User: The target is the surface-adhesin protein E-like domain-containing protein from Betaproteobacteria, and the binder is a 67-residue minibinder.
Target sequence: MLGIAVCLLAAPGWANGPWEVVLETPAEVVAVDRSSLRRDTHRVSFRERRSLRGGQLDAYSQRPLREVLVKRVIDCRTRRIATLSNAVFSNDDALVEHRAVHLSDAVWKSVRQDDPVFRQVCGGS
Starting binder sequence: MDEELVDKIDEYIEKLREELEKNPGEKIVVPIPTSKGIYEVEFSYQKDEDDGENYYRTRSRRRKKEN

Here is the predicted structure of the unmutated complex.
């Protein structure tokens, strides 16, 4: 335990910055950027970061994959999620791949009620 | 992770959307300056009925200095 005089208890959200970790496994850490949340009726768009811990390599460039920045939208009423874009980064923060779709072309998938991303995005009222 | 580059790419997609969609498969190259250097960024709209995917594809490379 750090000394009391040195540690002010960190206020939630301020001390942690905008990225909140919602899932941590040996393979990856998943975080949601709470400052990116944008609500439009039942839909919430947001940024998700996946920090990869494994030695996965990009098949084309053979560079190790480090992080994926994902832009997503969840329909909180129907529990559907779509991916609007993803950006894959290698070491040295190099962008190795990026794709985006218009919302009208997005593929919507079901999300479980107990999904940690769903709970973070739709449960924070 | 280079969030600056991704944010700029997304801005250009919105600016270029109509041009890209008019000519699927055609490439537009834009030099994008960032704090880490200038990136040559290639934008295209992929409309592939065989795979059933319509998407904006971006490829980027940092401009390499010659010695």
């Amino acid at each position: 335990m750090l000394g009391i005089a040195v540690c002010l208890l960190a206020a939630p959200g301020w001390a942690n910055g905008p990225w909140e970790v919602v899932l941590e496994t040996p393979a990856e850490v998943v975080a949601v950027d709470r400052s990116s949340l944008r609500r439009d009726t039942h839909r919430v768009s947001f940024r998700e970061r996946r920090s990869l811990r494994g030695g996965q390599l990009d098949a084309y460039s053979q560079r190790p994959l480090r992080e994926v920045l994902v832009k997503r939208v969840i329909d909180c009423r129907t529990r559907r999620i779509a991916t609007l874009s993803n950006a894959v980064f290698s070491n040295d923060d190099a962008l190795v791949e990026h794709r985006a779709v218009h919302l009208s072309d997005a593929v919507w998938k079901s999300v479980r009620q107990d999904d940690p991303v769903f709970r973070q995005v739709c449960g924070g009222s | 992770m280079d969030e600056e580059l991704v944010d700029k790419i997304d801005e250009y997609i919105e600016k270029l959307r109509e041009e890209l969609e008019k000519n699927p498969g055609e490439k537009i190259v834009v030099p994008i300056p960032t704090s880490k250097g200038i990136y040559e960024v290639e934008f295209s709209y992929q409309k592939d009925e065989d795979d059933g995917e319509n998407y904006y594809r971006t490829r980027s490379r940092r401009r390499k200095k010659e010695n």
Every structure and binding outcome discussed here is computed; none comes from a laboratory measurement.

User: Take the first trial, M1A, in the loop that opens the binder. What does it do to the strength of the complex?

Advisor: Strengthens it, according to the prediction. M1 lies against the target's R49, E67, L69 and F89, and its backbone hydrogen-bonds to D93. A1 gives up the R49 contact but keeps L69 and F89, and its backbone now bonds to both E67 and D93. Nearby, the binder's D2 reaches F89 and E3 forms a salt bridge with R47, while V6 loses L69. The smaller side chain may simply leave more room for these neighbors.

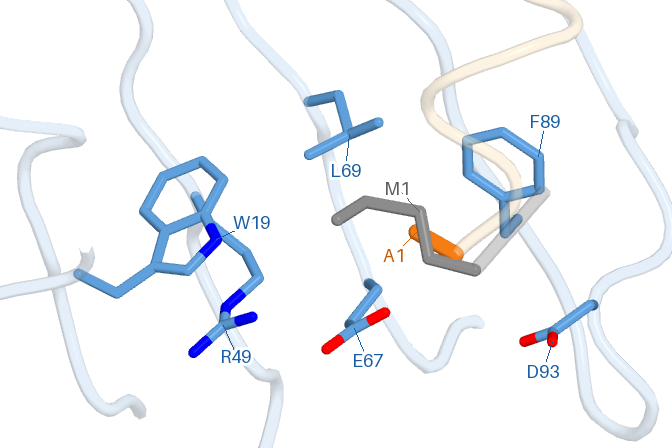
M1A in close-up, old side chain gray, new one orange, and target residues W19, R49, E67, L69, F89 and D93 blue. The close-ups each come from a single predicted structure, whose polar contacts are dashed; some don't hold up in repeat predictions, and the text doesn't count them.

User: So A1 joins the parent sequence. What's the binding outcome of K27P, in a loop beyond the first helix?

Advisor: No meaningful shift is predicted, and the parent sequence stays as it is. Neither K27 nor P27 has a steady contact with the target, so exchanging a charged side chain for a rigid one probably changes little at the interface.

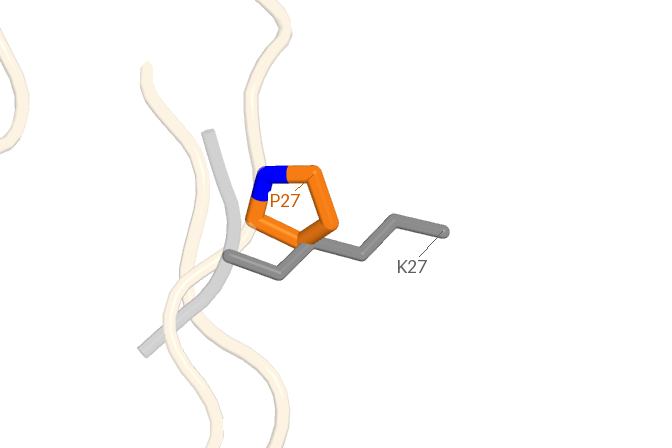
K27P in close-up, with no target residue near enough to be drawn.

User: The next trial makes three substitutions in helix 1: L5R, V6M and I9K. In which direction do they push binding?

Advisor: Downward, and by a large predicted margin, so none is kept. In the parent sequence, L5 packs against the target's L95, V6 against F89 and I9 against H98. R5 instead pairs with E67 but sits near the like-charged R49 and R66; M6 moves to W19 and R49; K9 pairs with E67 and D93. The whole pose shifts, and A1 loses its backbone bonds. New salt bridges don't rescue the complex, perhaps because two oily side chains have become charged. The trial can't say which substitution matters most.

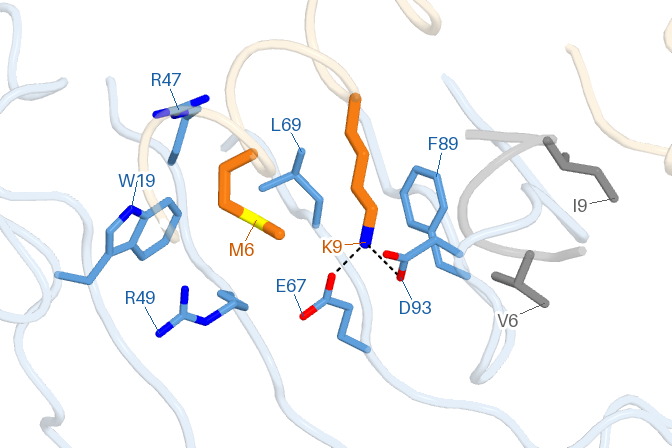
V6M and I9K in close-up, the old binder laid onto the new pose, with target residues W19, R47, R49, E67, L69, F89 and D93.

User: What do I9V and I13K in helix 1, together with Y55R in strand 3, do to the strength of the complex?

Advisor: They weaken it greatly in the prediction, and the parent sequence stands. I9 packs on H98, I13 only grazes H98 and A100, and Y55 lies against R99. The model settles on no reliable arrangement for the new trio, so there are no new contacts to compare. One plausible factor is that R55 brings a positive charge towards the target's R99, but the three substitutions can't be separated.

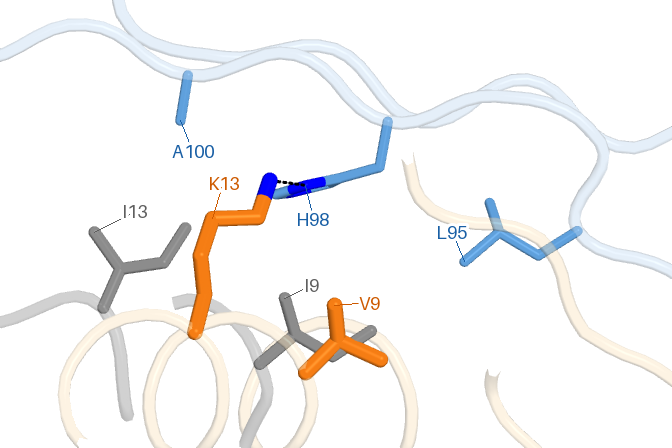
I9V and I13K in close-up, with target residues L95, H98 and A100.

User: What's the binding outcome of D10W, alone, in the middle of helix 1?

Advisor: A reduction, by prediction, so D10 stays. D10 forms a salt bridge with the target's K71 and a hydrogen bond to H98. W10 replaces both with packing on K71 and A100. Elsewhere, R57 gains a salt bridge with E97, but T58 loses its hydrogen bond to H98. In this parent sequence, the new aromatic surface may not repay the lost polar contacts.

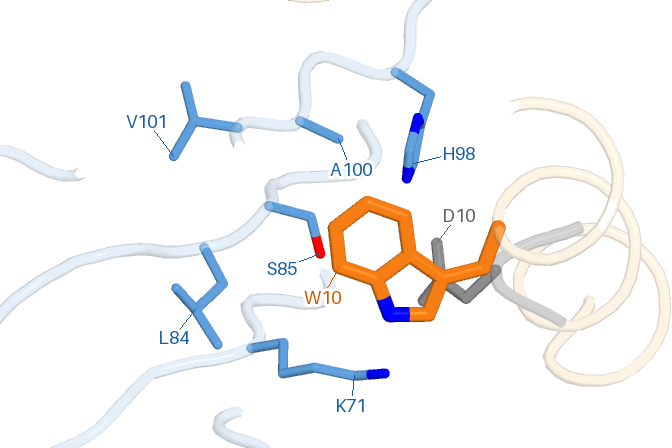
D10W in close-up, with target residues K71, L84, S85, H98, A100 and V101.

User: In which direction do I9L and D10Y, both in helix 1, and Y45N in strand 2 push binding?

Advisor: Downward, with a large predicted loss; the parent sequence is unchanged. L9 still packs on H98, as I9 does. Y10 rests on K71 but lacks D10's salt bridge to it and hydrogen bond to H98. Y45 has only a faint contact with D105, and N45 has no steady one. The binder's E3 also loses its salt bridge with R47. Fewer charge pairs may contribute, though the trial doesn't isolate a cause.

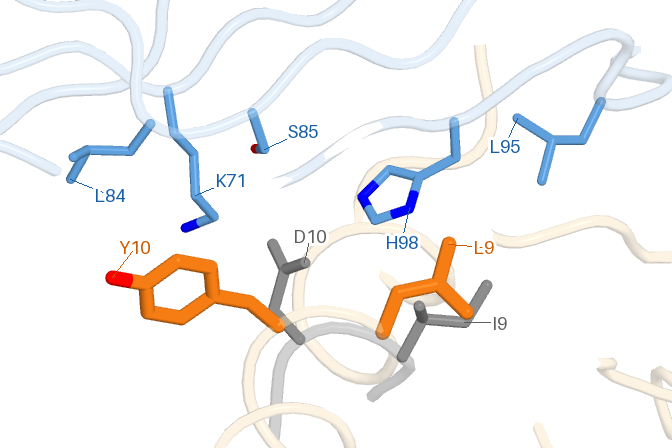
D10Y and I9L in close-up, with target residues K71, L84, S85, L95 and H98.

User: What do A1Q in the opening loop, D7E in helix 1 and Y55W in strand 3 do to the strength of the complex?

Advisor: They weaken it greatly, as modelled, and are set aside. E7 keeps D7's salt bridge with R47, and W55 keeps Y55's packing on R99. The visible loss is at position 1: Q1 has none of A1's backbone bonds to E67 and D93, nor its packing on L69 and F89. D2 gains a salt bridge with R66 but sits close to E67, which has the same charge. Position 1 is the likeliest weak point, but that is only an inference.

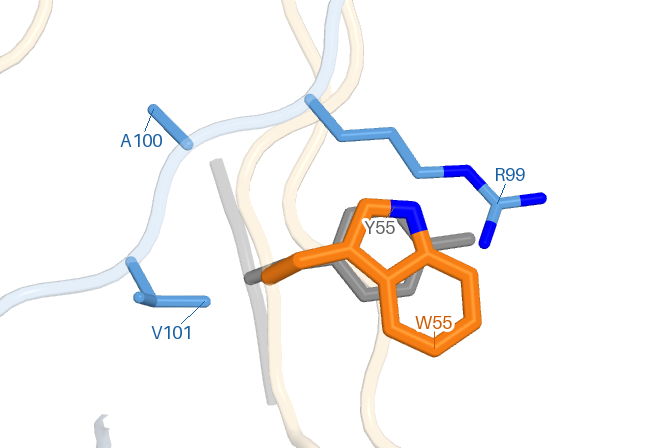
Y55W in close-up, with target residues R99, A100 and V101.

User: What's the binding outcome of E3I in helix 1 with Y56F and R59L in strand 3?

Advisor: An improvement, by prediction, and all three enter the parent sequence. I3 gives up E3's salt bridge with R47 and touches the target only lightly. F56 keeps Y56's backbone pairing with A100 and packs on A100 and H102. R59 has no steady contact, whereas L59 packs on E97. R57 now also packs on E97 and forms a salt bridge with it, despite sitting near the like-charged R99. T58 loses its hydrogen bond to H98. The new contacts around E97 may outweigh the losses, but credit can't be divided among the three.

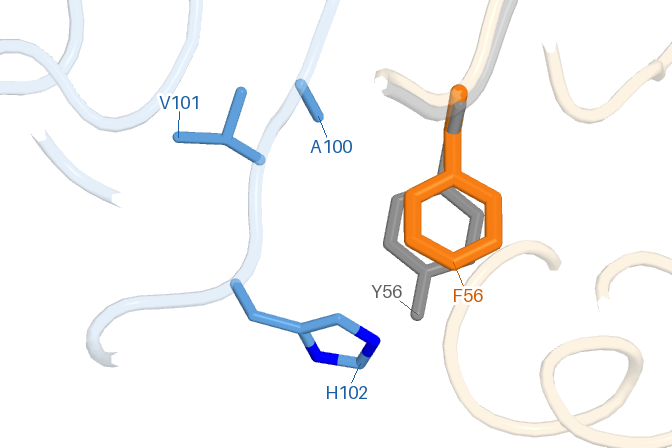
Y56F in close-up, with target residues A100, V101 and H102.

User: The parent sequence now carries A1, I3, F56 and L59. In which direction do A1V, E21Y at the far end of helix 1, and F56A push binding?

Advisor: Downward, with a large predicted loss, so none is carried forward. V1 packs on E67 and F89 and its backbone bonds to D93 in place of E67. Y21 loses E21's hydrogen bond to H102. A56 keeps the backbone pairing with A100 but not the aromatic packing on A100 and H102. R57 also loses its contacts with E97. New contacts from V6 to A87, D48 to R99 and E53 to V101 don't compensate. The small side chain at 56 probably leaves too little surface, though the other substitutions may matter too.

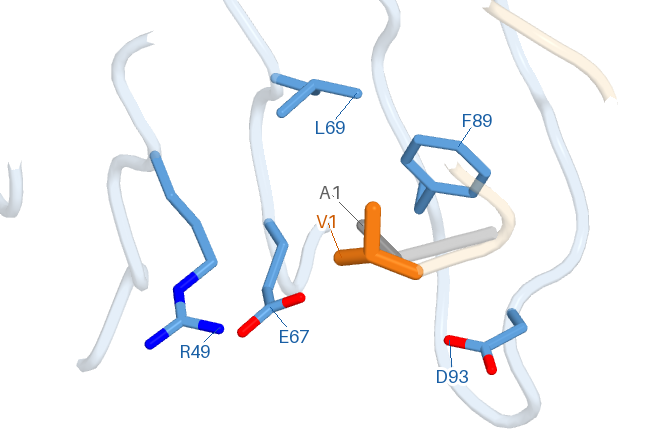
A1V in close-up, with target residues R49, E67, L69, F89 and D93.

User: What do A1M, D10W and S60A, the last of these in strand 3, do to the strength of the complex?

Advisor: Nothing notable, on the computed ranking, and the parent sequence stays put. M1 packs on R49, E67, L69 and F89 but loses A1's backbone bond to E67. W10 trades D10's polar contacts with K71 and H98 for packing on K71, L84, S85 and A100. A60 grazes L95 just as S60 does. V6 gains A87, while D2 loses F89 and T58 loses its packing on H98. Gains and losses may cancel, but the contacts can't prove it.

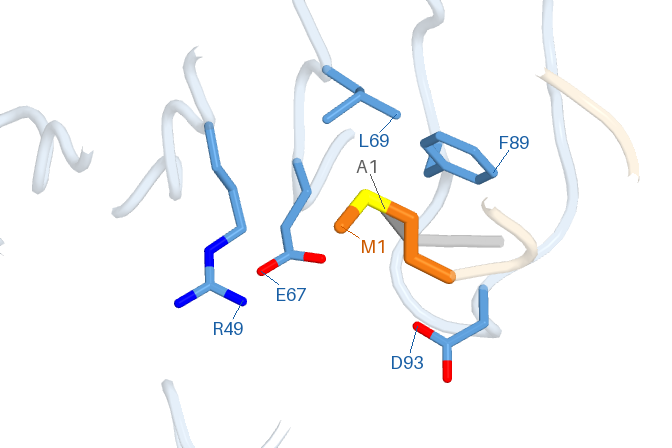
A1M in close-up, with target residues R49, E67, L69, F89 and D93.

User: What's the binding outcome of A1P and D2Q in the opening loop with F56W in strand 3?

Advisor: A large reduction, by prediction; the parent sequence is kept. P1 has no steady contact, so A1's backbone bond to E67 and packing on F89 vanish. Q2 still packs on F89. W56 keeps the backbone pairing and packing at A100 but loses H102. Further off, D10 loses its bond to H98, K36 its salt bridge with D93, and R57 its packing on E97. New hydrogen bonds from T58 to H98 and S60 to the backbone of L95 aren't enough. The larger aromatic may fit less well at 56, but the trial doesn't isolate it.

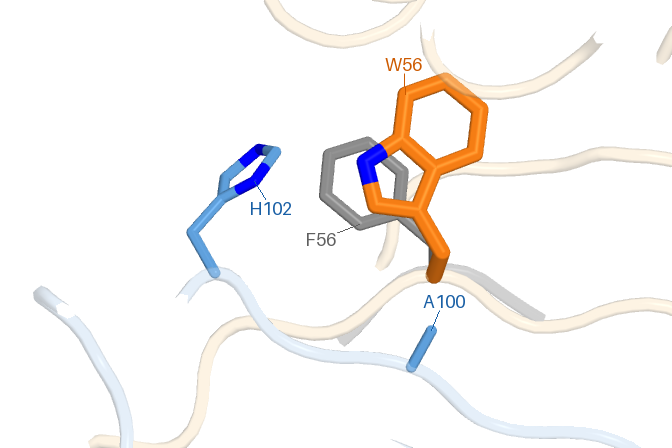
F56W in close-up, with target residues A100 and H102.

User: In which direction does R57P, on its own in strand 3, push binding?

Advisor: Sharply downward in the prediction, so R57 remains. R57 packs on E97 and forms a salt bridge with it, though it also sits near the like-charged R99. P57 only brushes H98 and R99. E21 loses its bond to H102, and F56 and T58 lose packing on H102 and H98. Because this is a single substitution, the loss belongs to position 57; proline has no charge with which to answer E97.

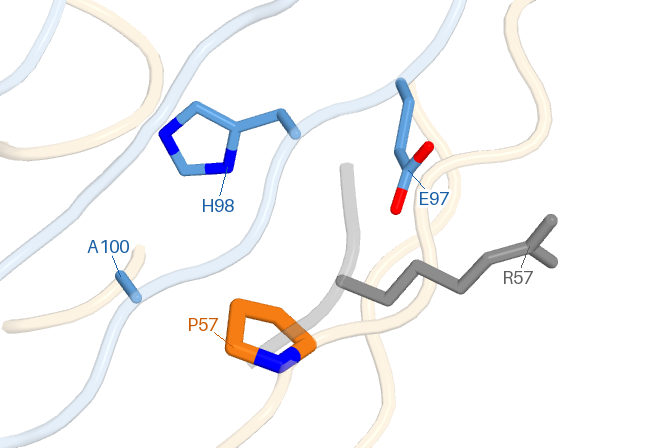
R57P in close-up, with target residues E97, H98 and A100.

User: What do R17T in helix 1 and R57N and T58H in strand 3 do to the strength of the complex?

Advisor: They weaken it greatly, the model predicts, and the parent sequence holds. T17 still packs on H102 but lacks R17's hydrogen bond. N57 loses the salt bridge with E97 and only skims H98 and R99. H58 keeps T58's backbone pairing and packing at H98 and adds a bond to that residue's backbone. L59 loses E97. The missing positive charge at 57 is a likely contributor, shared with an unknown effect from the other two.

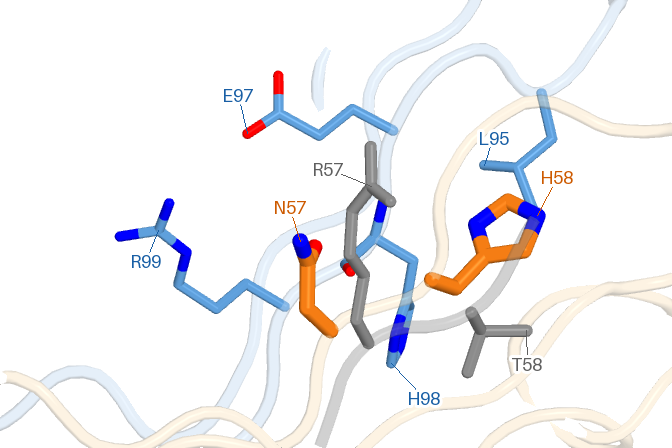
T58H and R57N in close-up, with target residues L95, E97, H98 and R99.

User: What's the binding outcome of A1P, N23H in the loop after helix 1, and F56Y?

Advisor: A reduction, by prediction, and nothing is carried forward. P1 packs on R49, E67, L69 and F89 but loses A1's backbone bond to E67, and D2 loses F89. Neither N23 nor H23 has a steady contact. Y56 keeps the backbone pairing with A100 and gains a hydrogen bond to H102, but no longer packs on A100. The lost backbone bond may weigh against P1, though the effects are combined.

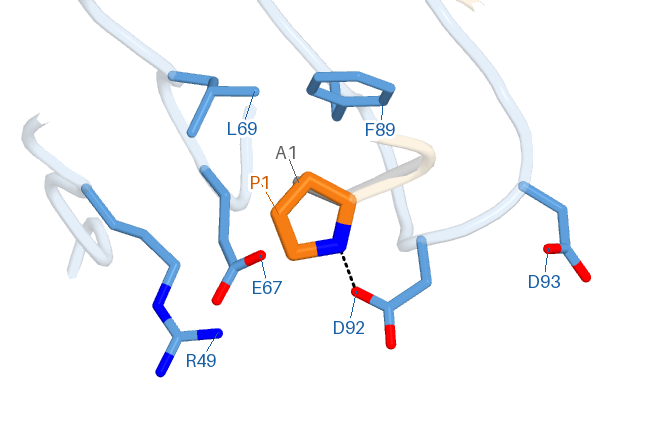
A1P in close-up, with target residues R49, E67, L69, F89, D92 and D93.

User: In which direction do D10W in helix 1, D50G in a loop and Y55F in strand 3 push binding?

Advisor: Upward, by prediction, and all three join the parent sequence. W10 gives up D10's salt bridge with K71 and bond to H98, but packs on K71, L84, S85 and A100. Position 50 has no steady contact before or after. F55 packs on R99 as Y55 does, and D48 gains a salt bridge with R99. E21 loses its bond to H102, and T58 its packing on H98. Broader aromatic contact from W10 may help here, although D10W alone looked worse in an earlier parent sequence.

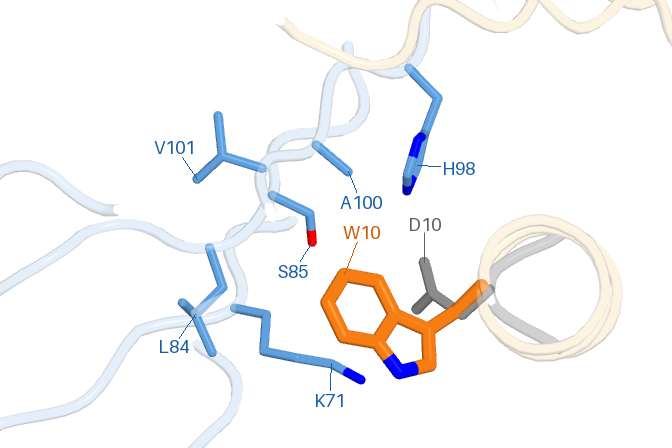
D10W in close-up, with target residues K71, L84, S85, H98, A100 and V101.

User: With W10, G50 and F55 now in place, what do D7H in helix 1 and E53Q and F56Y in strand 3 do to the strength of the complex?

Advisor: They weaken it greatly in the prediction, so the parent sequence stays. H7 swaps D7's salt bridge with R47 for a hydrogen bond. Q53 packs on V101 and V107, where E53 only grazes V107. Y56 keeps its backbone pairing but moves its packing from A100 to H102, and D2 loses F89. Losing the negative charge opposite R47 is a plausible cost, not an isolated one.

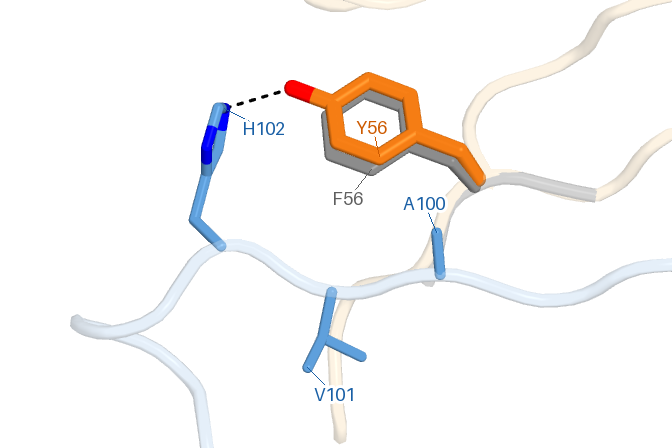
F56Y in close-up, with target residues A100, V101 and H102.

User: What's the binding outcome of S60A alone, near the end of strand 3?

Advisor: No meaningful shift is predicted, and S60 stays. Both side chains make only slight contact with L95. D48 loses its salt bridge with R99, yet the outcome hardly moves, which the contacts don't explain.

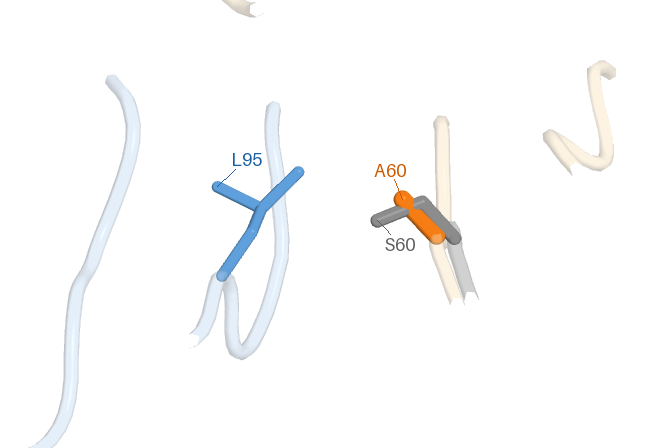
S60A in close-up, with target residue L95.

User: In which direction do K27P, S60A and K64E, the last in the tail after strand 3, push binding?

Advisor: Nowhere; the prediction stays put, and so does the parent sequence. Positions 27 and 64 have no steady contact before or after, and A60 still just grazes L95. D48 again loses its salt bridge with R99. Even K64E's charge reversal probably matters little so far from steady contacts.

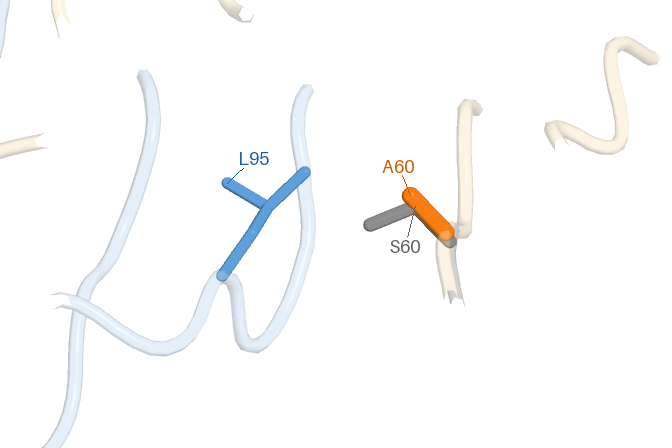
S60A in close-up, from the trial that also carries K27P and K64E, with target residue L95.

User: Which sequence comes out best overall?

Advisor: The parent sequence set by D10W, D50G and Y55F, which also carries M1A, E3I, Y56F and R59L. It is predicted to bind far better than the starting sequence, with a confidently modelled interface.
Best binder sequence: ADIELVDKIWEYIEKLREELEKNPGEKIVVPIPTSKGIYEVEFSYQKDEGDGENFFRTLSRRRKKEN

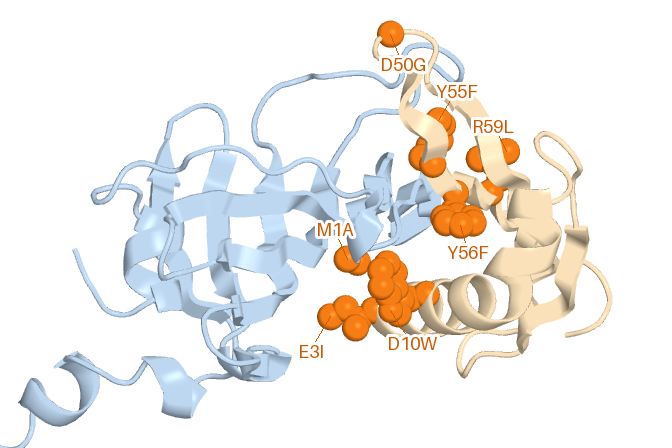
The whole complex, target pale blue and binder pale orange, with side chains that differ from the start shown as orange spheres.

User: What, then, does this target want from a binder?

Advisor: The predictions favor a charged and aromatic strand beside an oily helix face. R57 is the clearest requirement: it answers E97, and both proline alone and asparagine in company come with large losses. At 56, phenylalanine is favored over alanine, tryptophan and tyrosine, though each of those was tried alongside other substitutions. An aromatic at 55 suits R99, and L59 adds packing on E97.

On helix 1, L5, V6 and I9 supply oily contact with L95, L69, F89 and H98; substitutions there fare badly, but only in groups. D7 offers R47 a negative charge. W10 covers K71, L84, S85 and A100, but its value depends on the rest of the sequence. At position 1, small alanine beats methionine when tested alone, and its backbone bonds to E67 and D93 seem worth protecting.

The predictions advise against removing the positive charge at 57, and more tentatively against placing charges on the helix's oily face. Positions 27 and 60 tolerate the substitutions tried, and 64 appears to as well, so they offer freedom rather than binding strength.